A surface crowded with carboxylates poses a chemical problem: burying a charged group strips away its water, so a binder must supply polar partners while also fitting the nonpolar patches in between. The target here, an HPr family phosphocarrier protein from Eubacteriales, presents such a surface, and the binder is a nanobody. All structures and binding effects described are computed estimates, which only experiments could confirm.

Target sequence: MLQYNIHLRTVNDFRNYANMIVRFNIAGFVRVRKEEINMYDILEIMSQGPVDSMILNLTKYTPAQIPELEHYMEEANFFNDLNTEDVSNIA

Starting nanobody: QVQLVESGGGLVQAGGSLRLSCAASGFTFDVWRMEWYRQAPGKEREGLAFILPGGHGTRYADSVKGRFTISRDNAKNTVYLQMNSLKPEDTAVYYCNVRDYEGYDSAENYWGQGTQVTVSA

Predicted complex (target, then binder):
Amino acid sequence: MLQYNIHLRTVNDFRNYANMIVRFNIAGFVRVRKEEINMYDILEIMSQGPVDSMILNLTKYTPAQIPELEHYMEEANFFNDLNTEDVSNIA
Amino acid sequence: QVQLVESGGGLVQAGGSLRLSCAASGFTFDVWRMEWYRQAPGKEREGLAFILPGGHGTRYADSVKGRFTISRDNAKNTVYLQMNSLKPEDTAVYYCNVRDYEGYDSAENYWGQGTQVTVSA
Repeated sequence: MLQYNIHLRTVNDFRNYANMIVRFNIAGFVRVRKEEINMYDILEIMSQGPVDSMILNLTKYTPAQIPELEHYMEEANFFNDLNTEDVSNIA
Repeated sequence: QVQLVESGGGLVQAGGSLRLSCAASGFTFDVWRMEWYRQAPGKEREGLAFILPGGHGTRYADSVKGRFTISRDNAKNTVYLQMNSLKPEDTAVYYCNVRDYEGYDSAENYWGQGTQVTVSA
């Protein structure tokens, strides 16, 4: 199982998420705000509103697609940039 | 408990290379993104690179892009930082980091003890 902490903050972020699940042969769930939601339940995921952190859990994937999938997610702006997170409050 | 142990630091001449290692234990290594930071005396801790769980998605700070390469070996629970074309300004203590998302509203960072890299002119 692969896990990714992603953010979905803008309408474009949700569009990139929806495109990801159509493009790649993946299945799993997201965990957000104490809820576990099937990763294909777009309406329920969008109903959470802007999300600063959700955990995407891939329970099924094609290993050969992982390089392209990870590049897609990086380009889709799902991750905070380096030095944009506050590391000083977490010791 | 989460443990991160950096190694591979040392003294090197400008233009030289070093490879740092971070051995991880106490958590499911291959599920989490891993990061490298450094801190020079009198400066704030600077994020250098991250690598996604699959080992393919990476990002670099502009200050090290093209010179440093992050990689991971999930079978060995180890993340690496290959440092090439080293400069005196790369002199710092280097740390690896994992961020625990189970408390993401109050996310937990785990750090190693650090490894000293000193680059002489």

Residues are numbered sequentially along each chain, not by an antibody scheme. At the start, the binder's CDR2 loop lies against the target helix carrying Glu70 and Glu74. CDR1 meets target Gln3, CDR3 reaches target Asn5, Ile55 and Glu85, and the framework contacts target Asn83 and Val87. Each round is made from, and compared with, the parent sequence, meaning the best design so far.

## Round 1: position 102

Introducing Glu102 to Arg into the binder leaves its predicted affinity about unchanged. This CDR3 glutamate has no lasting target contact, and arginine only grazes target Arg31, which may explain why reversing the charge matters so little. Elsewhere, binder Tyr104 gains packing against target Lys34, while binder His56 loses packing against target Glu70. The substitution is not kept.

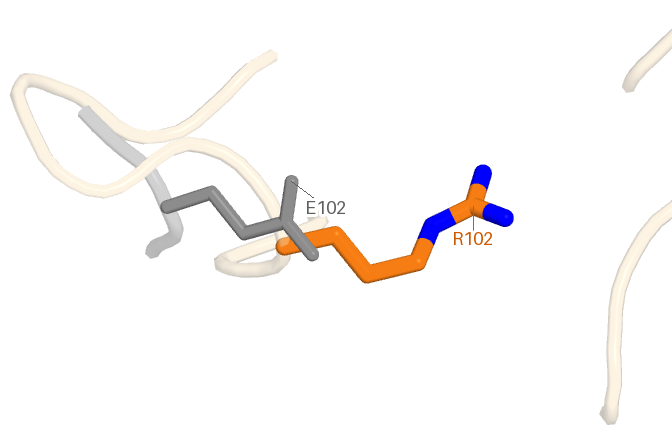
Glu102 to Arg, with the old side chain gray and the new one orange; target residues, blue in other close-ups, are too distant to be drawn. Here and below, any dashes link polar atoms that lie close in one sampled model; the text counts only contacts that most of the models share.

## Round 2: position 52

With Leu52 to His, predicted binding worsens greatly. In the parent sequence, this CDR2 leucine rests against target Glu70 and Phe79, whereas the variant cannot be placed reliably on the target. A flat, polar imidazole is probably a poor replacement for a branched hydrocarbon in this spot. Leucine stays.

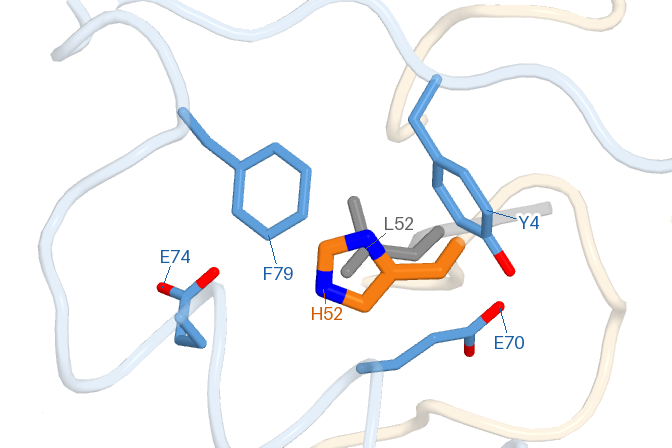
Leu52 to His, with target Tyr4, Glu70, Glu74 and Phe79.

## Round 3: positions 52, 55 and 99

Following Leu52 to Ile, Gly55 to Leu and Arg99 to Tyr, the binder is expected to bind far more weakly. No dependable complex emerges. Isoleucine reshapes the side chain that meets target Phe79, leucine adds bulk near target Glu70, and tyrosine cannot reproduce the salt bridge from binder Arg99 to target Glu85. Any of these could be responsible, and all are dropped.

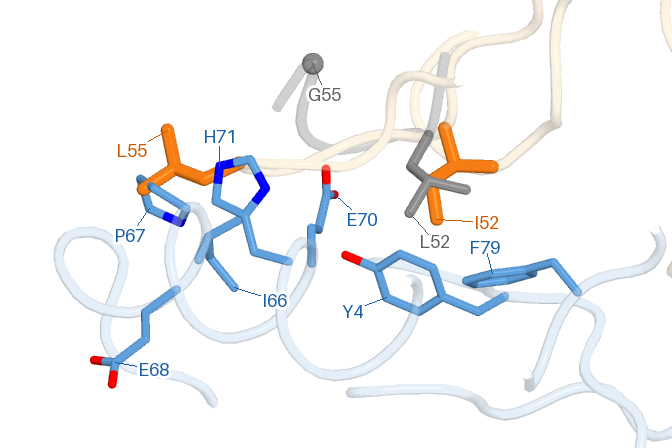
Leu52 to Ile and Gly55 to Leu, laid onto the earlier pose near target Tyr4, Pro67, Glu70 and Phe79.

## Round 4: position 53

Pro53 to Gly is predicted to leave the binder better able to bind. Proline's packing against target Tyr4 gives way to faint contact with target Leu2 and Glu70. The backbone of binder Thr58 gains a hydrogen bond to target Glu74, and binder Tyr104 settles against target Lys34, although binder His56 and Arg99 lose packing on target Glu70 and Glu85, respectively. Freed from the proline ring, CDR2 may fit the helix better. Gly53 enters the parent sequence.

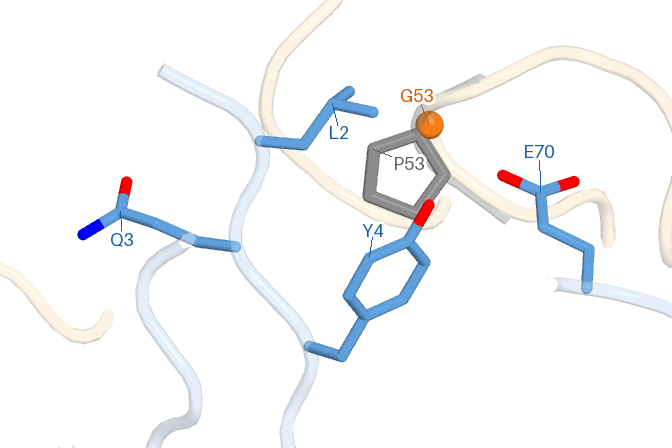
Pro53 to Gly, with target Leu2, Gln3, Tyr4 and Glu70.

## Round 5: position 104

Introduced into CDR3, Tyr104 to Phe gives a predicted affinity that is roughly conserved. Removing the hydroxyl costs a hydrogen bond to target Glu36, but the ring still lies against target Arg31 and Lys34. That bond apparently adds little, perhaps because water serves the glutamate equally well. The parent sequence keeps tyrosine.

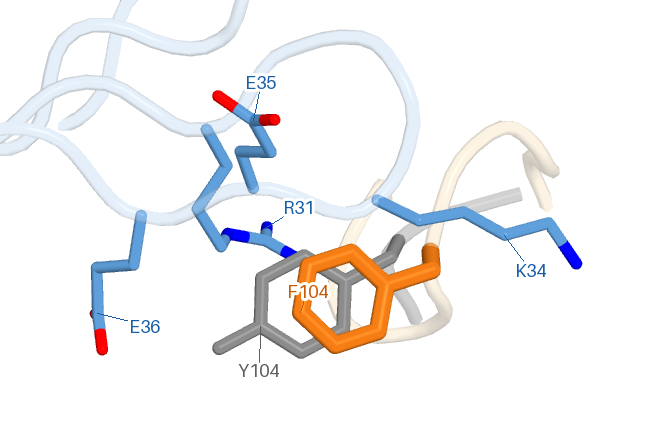
Tyr104 to Phe, with target Arg31, Lys34, Glu35 and Glu36.

## Round 6: positions 47 and 109

Introducing Gly47 to Arg and Asn109 to Phe sharply decreases predicted affinity. In the parent sequence, the backbone of framework Gly47 hydrogen-bonds to target Asn83, and CDR3 Asn109 leans on target Val87. Larger side chains could crowd either site, but the variant's placement is too uncertain to tell. Neither substitution is kept.

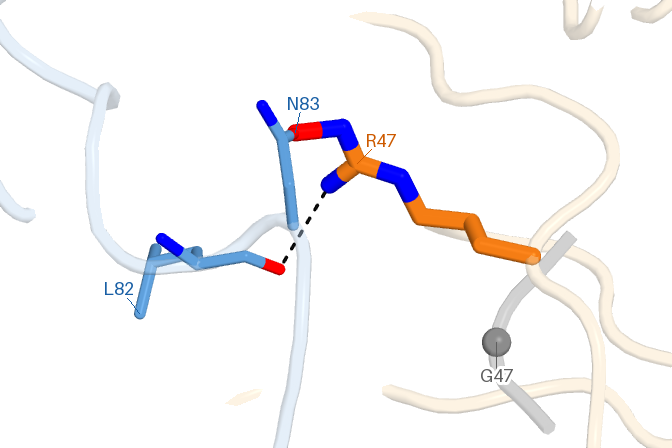
Gly47 to Arg, with target Leu82 and Asn83.

## Round 7: positions 47, 55 and 109

With Gly47 to Thr, Gly55 to Met and Asn109 to Gln, modelled binding worsens greatly. No trustworthy arrangement is found. Glutamine lengthens the side chain beside target Val87, and the glycines near target Asn83 and Glu70 both disappear. Glycine allows close approach and unusual backbone angles, so either loss may be costly. The parent sequence stands.

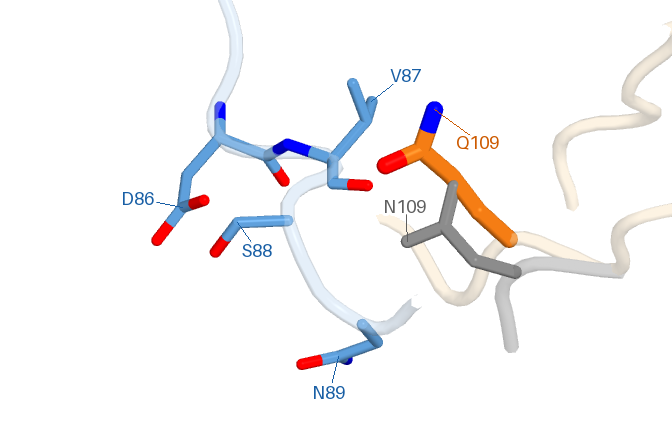
Asn109 to Gln, laid onto the earlier pose beside target Asp86, Val87, Ser88 and Asn89.

## Round 8: positions 47, 50 and 55

Following Gly47 to Ser, Phe50 to Tyr and Gly55 to Ser, the binder is predicted to bind far more weakly. Its position on the target is again unresolved. Tyrosine adds a hydroxyl to the ring that covers target Leu82, and even serine may be too much at the glycine sites. Rounds 6 to 8 all replace binder Gly47, which casts suspicion on that change without isolating it. Nothing carries forward.

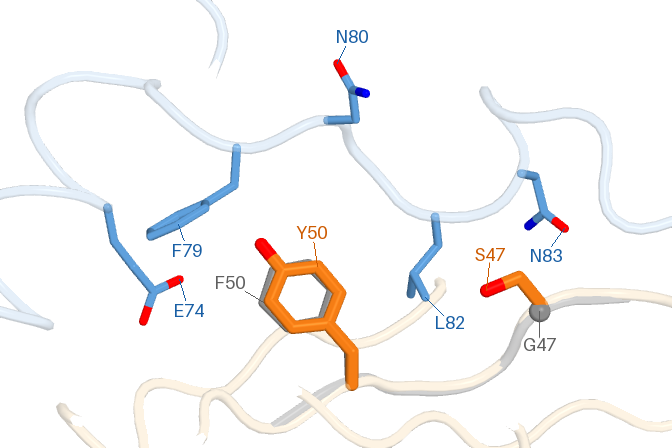
Phe50 to Tyr and Gly47 to Ser, laid onto the earlier pose near target Phe79, Leu82 and Asn83.

## Round 9: positions 46 and 109

Glu46 to Asp with Asn109 to Tyr is expected to leave the binder less able to bind. Framework Asp46 turns a faint contact with target Asn83 into a hydrogen bond, and Tyr109 bonds to target Glu85 while retaining packing on target Val87. The backbone of binder Glu102 loses its bond to target Arg31. These contacts do not readily explain the decline, a reminder that new hydrogen bonds need not pay. The pair is dropped.

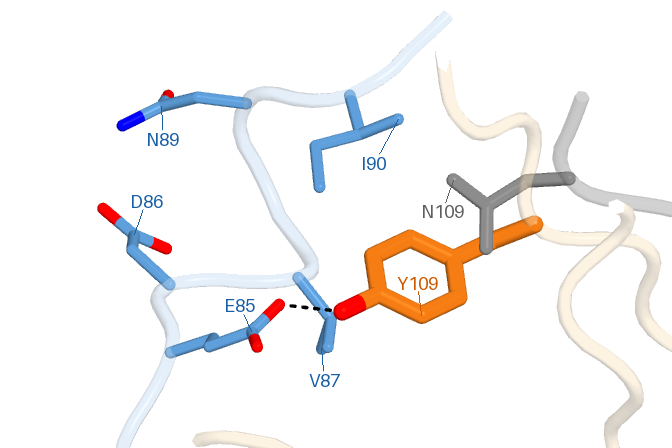
Asn109 to Tyr, with target Glu85, Val87, Asn89 and Ile90.

## Round 10: positions 49, 54 and 104

Together, Ala49 to Tyr, Gly54 to Lys and Tyr104 to Pro give a computed affinity that is severely compromised. Without a reliable complex, the causes are conjectural. Tyrosine may overfill a small framework site near target Leu82, lysine may distort the backbone that bonds to target Glu70, and proline removes the aromatic ring lying on target Arg31 and Lys34. None is retained.

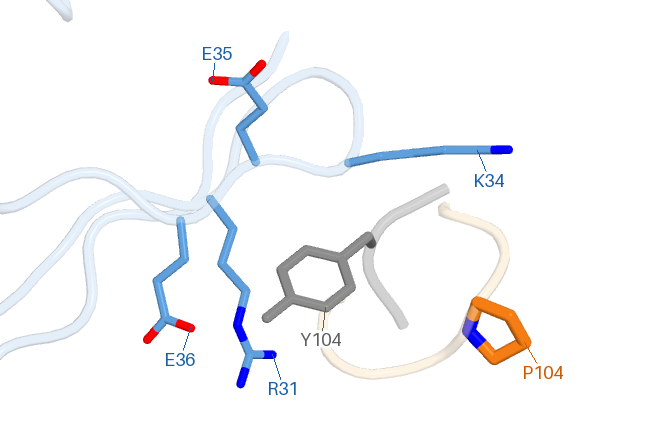
Tyr104 to Pro, laid onto the earlier pose beside target Arg31, Lys34 and Glu36.

## Round 11: positions 30, 104 and 109

Introducing Asp30 to Phe, Tyr104 to Lys and Asn109 to Leu greatly decreases predicted affinity. Binder position 30 remains peripheral, and Leu109 still meets target Val87. Lys104 loses the tyrosine's contacts, plausibly because it offers no ring and brings positive charge toward target Arg31 and Lys34. Backbone hydrogen bonds from binder Val31, Thr58 and Glu102 also vanish, although binder Arg59 gains a bond to the backbone of target Glu74. The set is discarded.

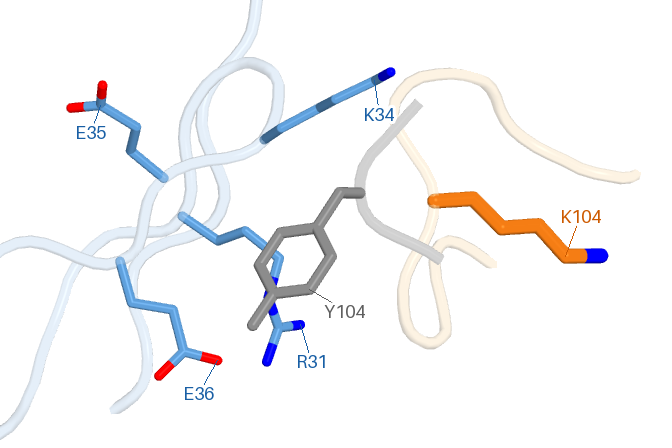
Tyr104 to Lys, with target Arg31, Lys34, Glu35 and Glu36.

## Round 12: position 49

With Ala49 to Gly, predicted binding worsens. Either residue only brushes target Leu82, but binder Gly47 loses its hydrogen bond to target Asn83, and binder Tyr104 loses packing on target Arg31. The effect seems indirect: the alanine methyl may steady the framework strand leading into CDR2. Alanine stays.

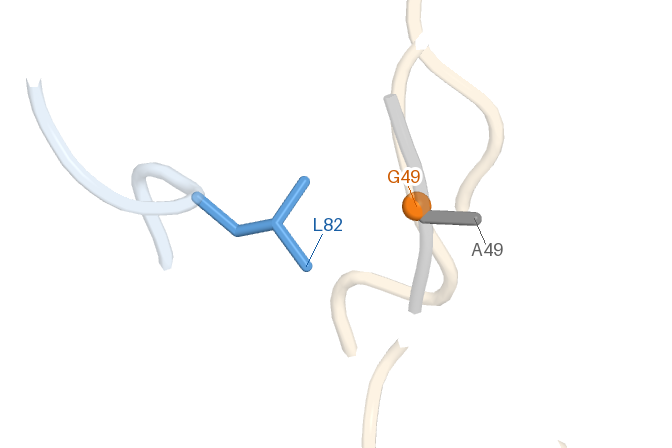
Ala49 to Gly, with target Leu82.

## Round 13: positions 106 and 108

Following Ser106 to Arg and Glu108 to Val, the binder is predicted to bind more strongly. Neither original CDR3 residue holds the target. Now Arg106 grazes target Asn89, and Val108 nestles against target Ile90 and Ala91. The backbones of binder Ala107 and Asn109 gain hydrogen bonds to target Asn89, and binder Arg99 regains packing on target Glu85, while binder Glu102 loses its bond to target Arg31.

Valine is nonpolar and favors an extended backbone, so it plausibly suits the target's C-terminal tail better than glutamate, though its contribution is not isolated. Both substitutions join the parent sequence.

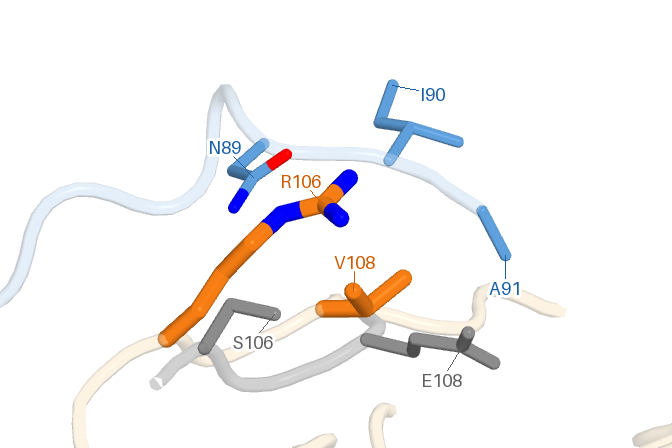
Glu108 to Val and Ser106 to Arg, with target Asn89, Ile90 and Ala91.

## Round 14: positions 55 and 108

Gly55 to Asp with Val108 to Ile is expected to leave the binder far less able to bind. Asp55 keeps the backbone bond to target Glu70 and adds packing there and on target Pro67, but brings its carboxylate close to target Glu70 and Glu74. Repulsion is plausible, though neutral replacements also appeared in poor variants, so losing glycine may itself matter.

Ile108 keeps target Ala91 but loses Ile90. Binder Val31 and Trp32 lose contacts with target Gln3, which gains a bond from binder Tyr101, and binder Leu52 leaves target Tyr4. Both substitutions are dropped.

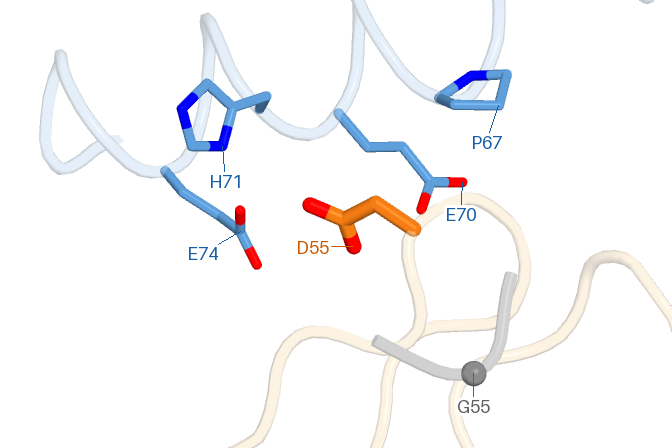
Gly55 to Asp, with the old binder laid onto the new pose near target Pro67, Glu70, His71 and Glu74.

## Round 15: positions 47 and 52

Introduced together, Gly47 to Ser and Leu52 to Tyr give a predicted affinity that is badly compromised. No credible binding geometry results. Tyrosine may fit poorly where leucine sits among target Tyr4, Glu70 and Phe79, as histidine apparently does, and serine may disturb the approach to target Asn83. The parent sequence is unchanged.

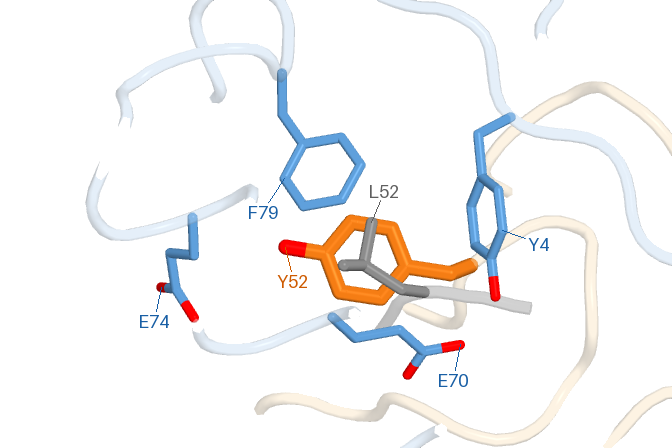
Leu52 to Tyr, with target Tyr4, Glu70, Glu74 and Phe79.

## Round 16: positions 99, 107 and 110

Introducing Arg99 to Lys, Ala107 to Thr and Tyr110 to His decreases computed affinity. Lys99 still lies against target Glu85, and Thr107 preserves the backbone bond to target Asn89. The clearest difference is that His110 only skims target Ala91, which tyrosine packed against. Looser contact with the tail may contribute, but the effects cannot be separated. None is kept.

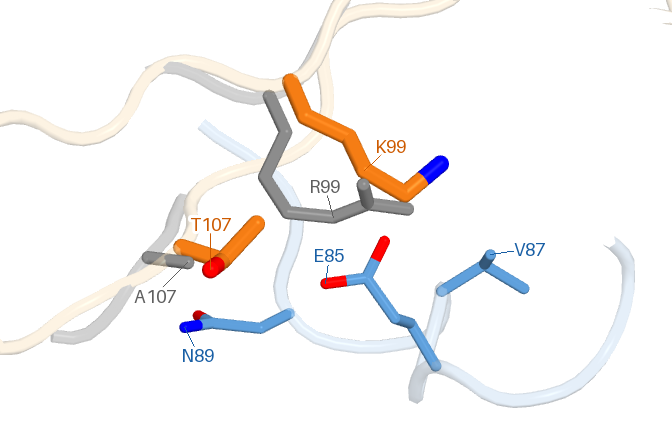
Arg99 to Lys and Ala107 to Thr, with target Glu85, Val87 and Asn89.

## Round 17: position 29

With Phe29 to Tyr, predicted binding holds at about the same level. This CDR1 phenylalanine has no persistent target contact, and tyrosine just reaches target Met1, apparently too lightly to matter. The parent sequence keeps phenylalanine.

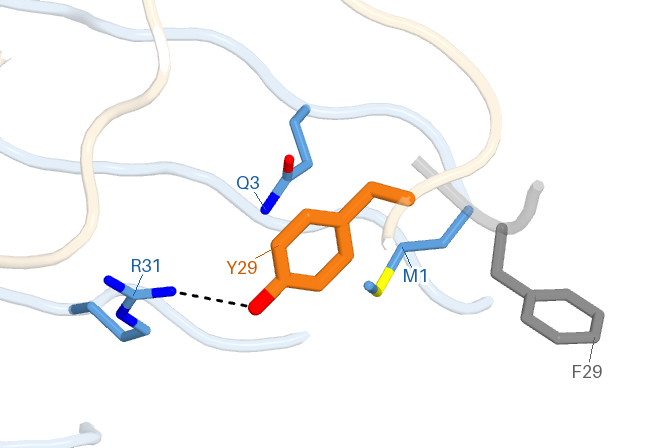
Phe29 to Tyr, with target Met1, Gln3 and Arg31.

## Round 18: positions 106, 108 and 109

Following Arg106 to Asn, Val108 to Glu and Asn109 to Ser, the binder is expected to bind more weakly. Positions 106 and 108 disengage. Ser109 retains a backbone bond to target Asn89 but loses target Val87 and Ala91. Binder Arg45, Arg99 and Trp111 find new tail contacts, while binder Gly55 and Thr58 lose bonds to the helix. Consistent with round 13, glutamate seems ill suited to the tail's nonpolar side chains. The set is dropped.

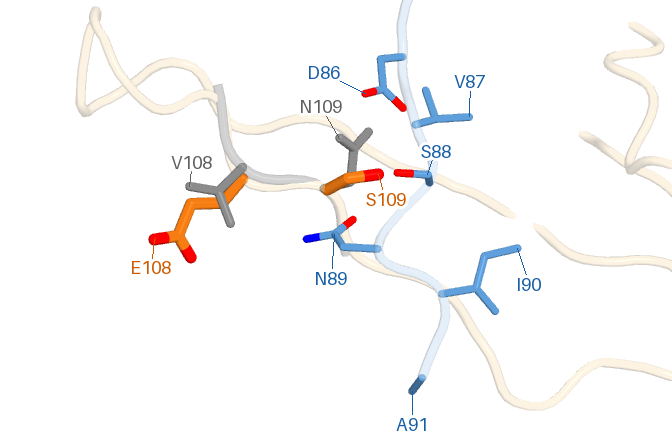
Asn109 to Ser and Val108 to Glu, with target Asp86 through Ala91.

## Round 19: positions 29, 48 and 102

Phe29 to Tyr, Leu48 to Phe and Glu102 to Arg are together predicted to leave the binder better able to bind. Tyr29 now pairs backbone to backbone with target Met1. Framework Phe48, like leucine, only brushes target Leu82, and Arg102 grazes target Arg31. Binder Trp32 gains a hydrogen bond to target Gln3 and binder Leu52 gains packing on target Glu74, while binder Gly55 loses its bond to target Glu70.

Tyr29 and Arg102 each made little difference alone, and Phe48 is untested alone, so the gain could reflect the framework change or the combination. All three are kept.

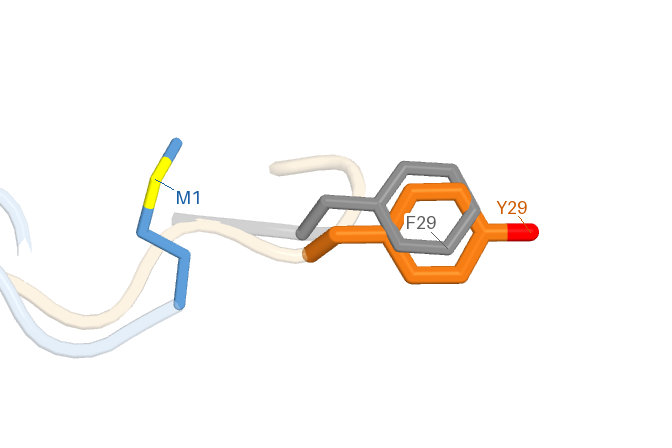
Phe29 to Tyr, with target Met1.

## What this target wants

The round 19 design is the best overall, with predicted binding far better than the start. It carries Phe29 to Tyr, Leu48 to Phe, Pro53 to Gly, Glu102 to Arg, Ser106 to Arg and Glu108 to Val.

Final sequence: QVQLVESGGGLVQAGGSLRLSCAASGFTYDVWRMEWYRQAPGKEREGFAFILGGGHGTRYADSVKGRFTISRDNAKNTVYLQMNSLKPEDTAVYYCNVRDYRGYDRAVNYWGQGTQVTVSA

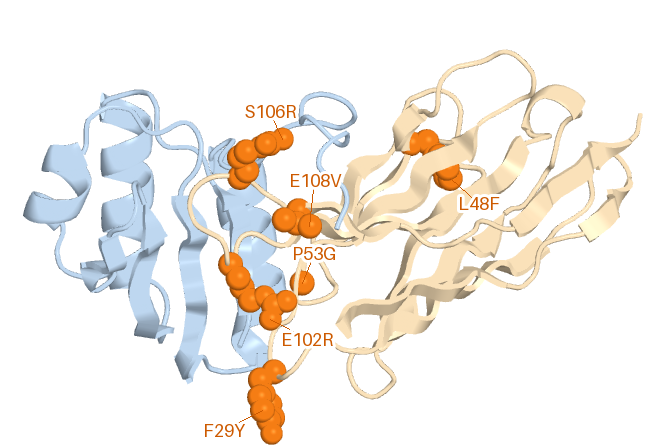
The final complex, with the target pale blue, the binder pale orange and side chains that differ from the start as orange spheres.

At the acidic helix, the predictions favor a glycine-rich CDR2, including Gly53, that offers backbone hydrogen bonds to target Glu70 and Glu74, with binder Arg59 pairing with target Glu74 and Asp81. Nonpolar packing comes from binder Leu52 on target Phe79 and binder Phe50 on target Leu82. Nearby, they favor keeping binder Ala49 and, less certainly, Gly47.

Binder Tyr29 and Val31 pair with the target's N-terminal backbone, Tyr101 covers target Asn5 and Ile55, and Arg99 meets the charge of target Glu85. An aromatic ring is favored at binder position 104, with its hydroxyl optional. Along the target's tail, the preferred binder combines Arg106 with nonpolar Val108, backbone pairing through Asn109, and aromatic packing from Tyr110 and Trp111.

The predictions disfavor histidine at binder position 52 and glycine at 49. On evidence from combined substitutions only, they also argue against acidic side chains at binder positions 55 and 108, and against replacing the binder's Gly47, Gly54, Gly55 or Asn109.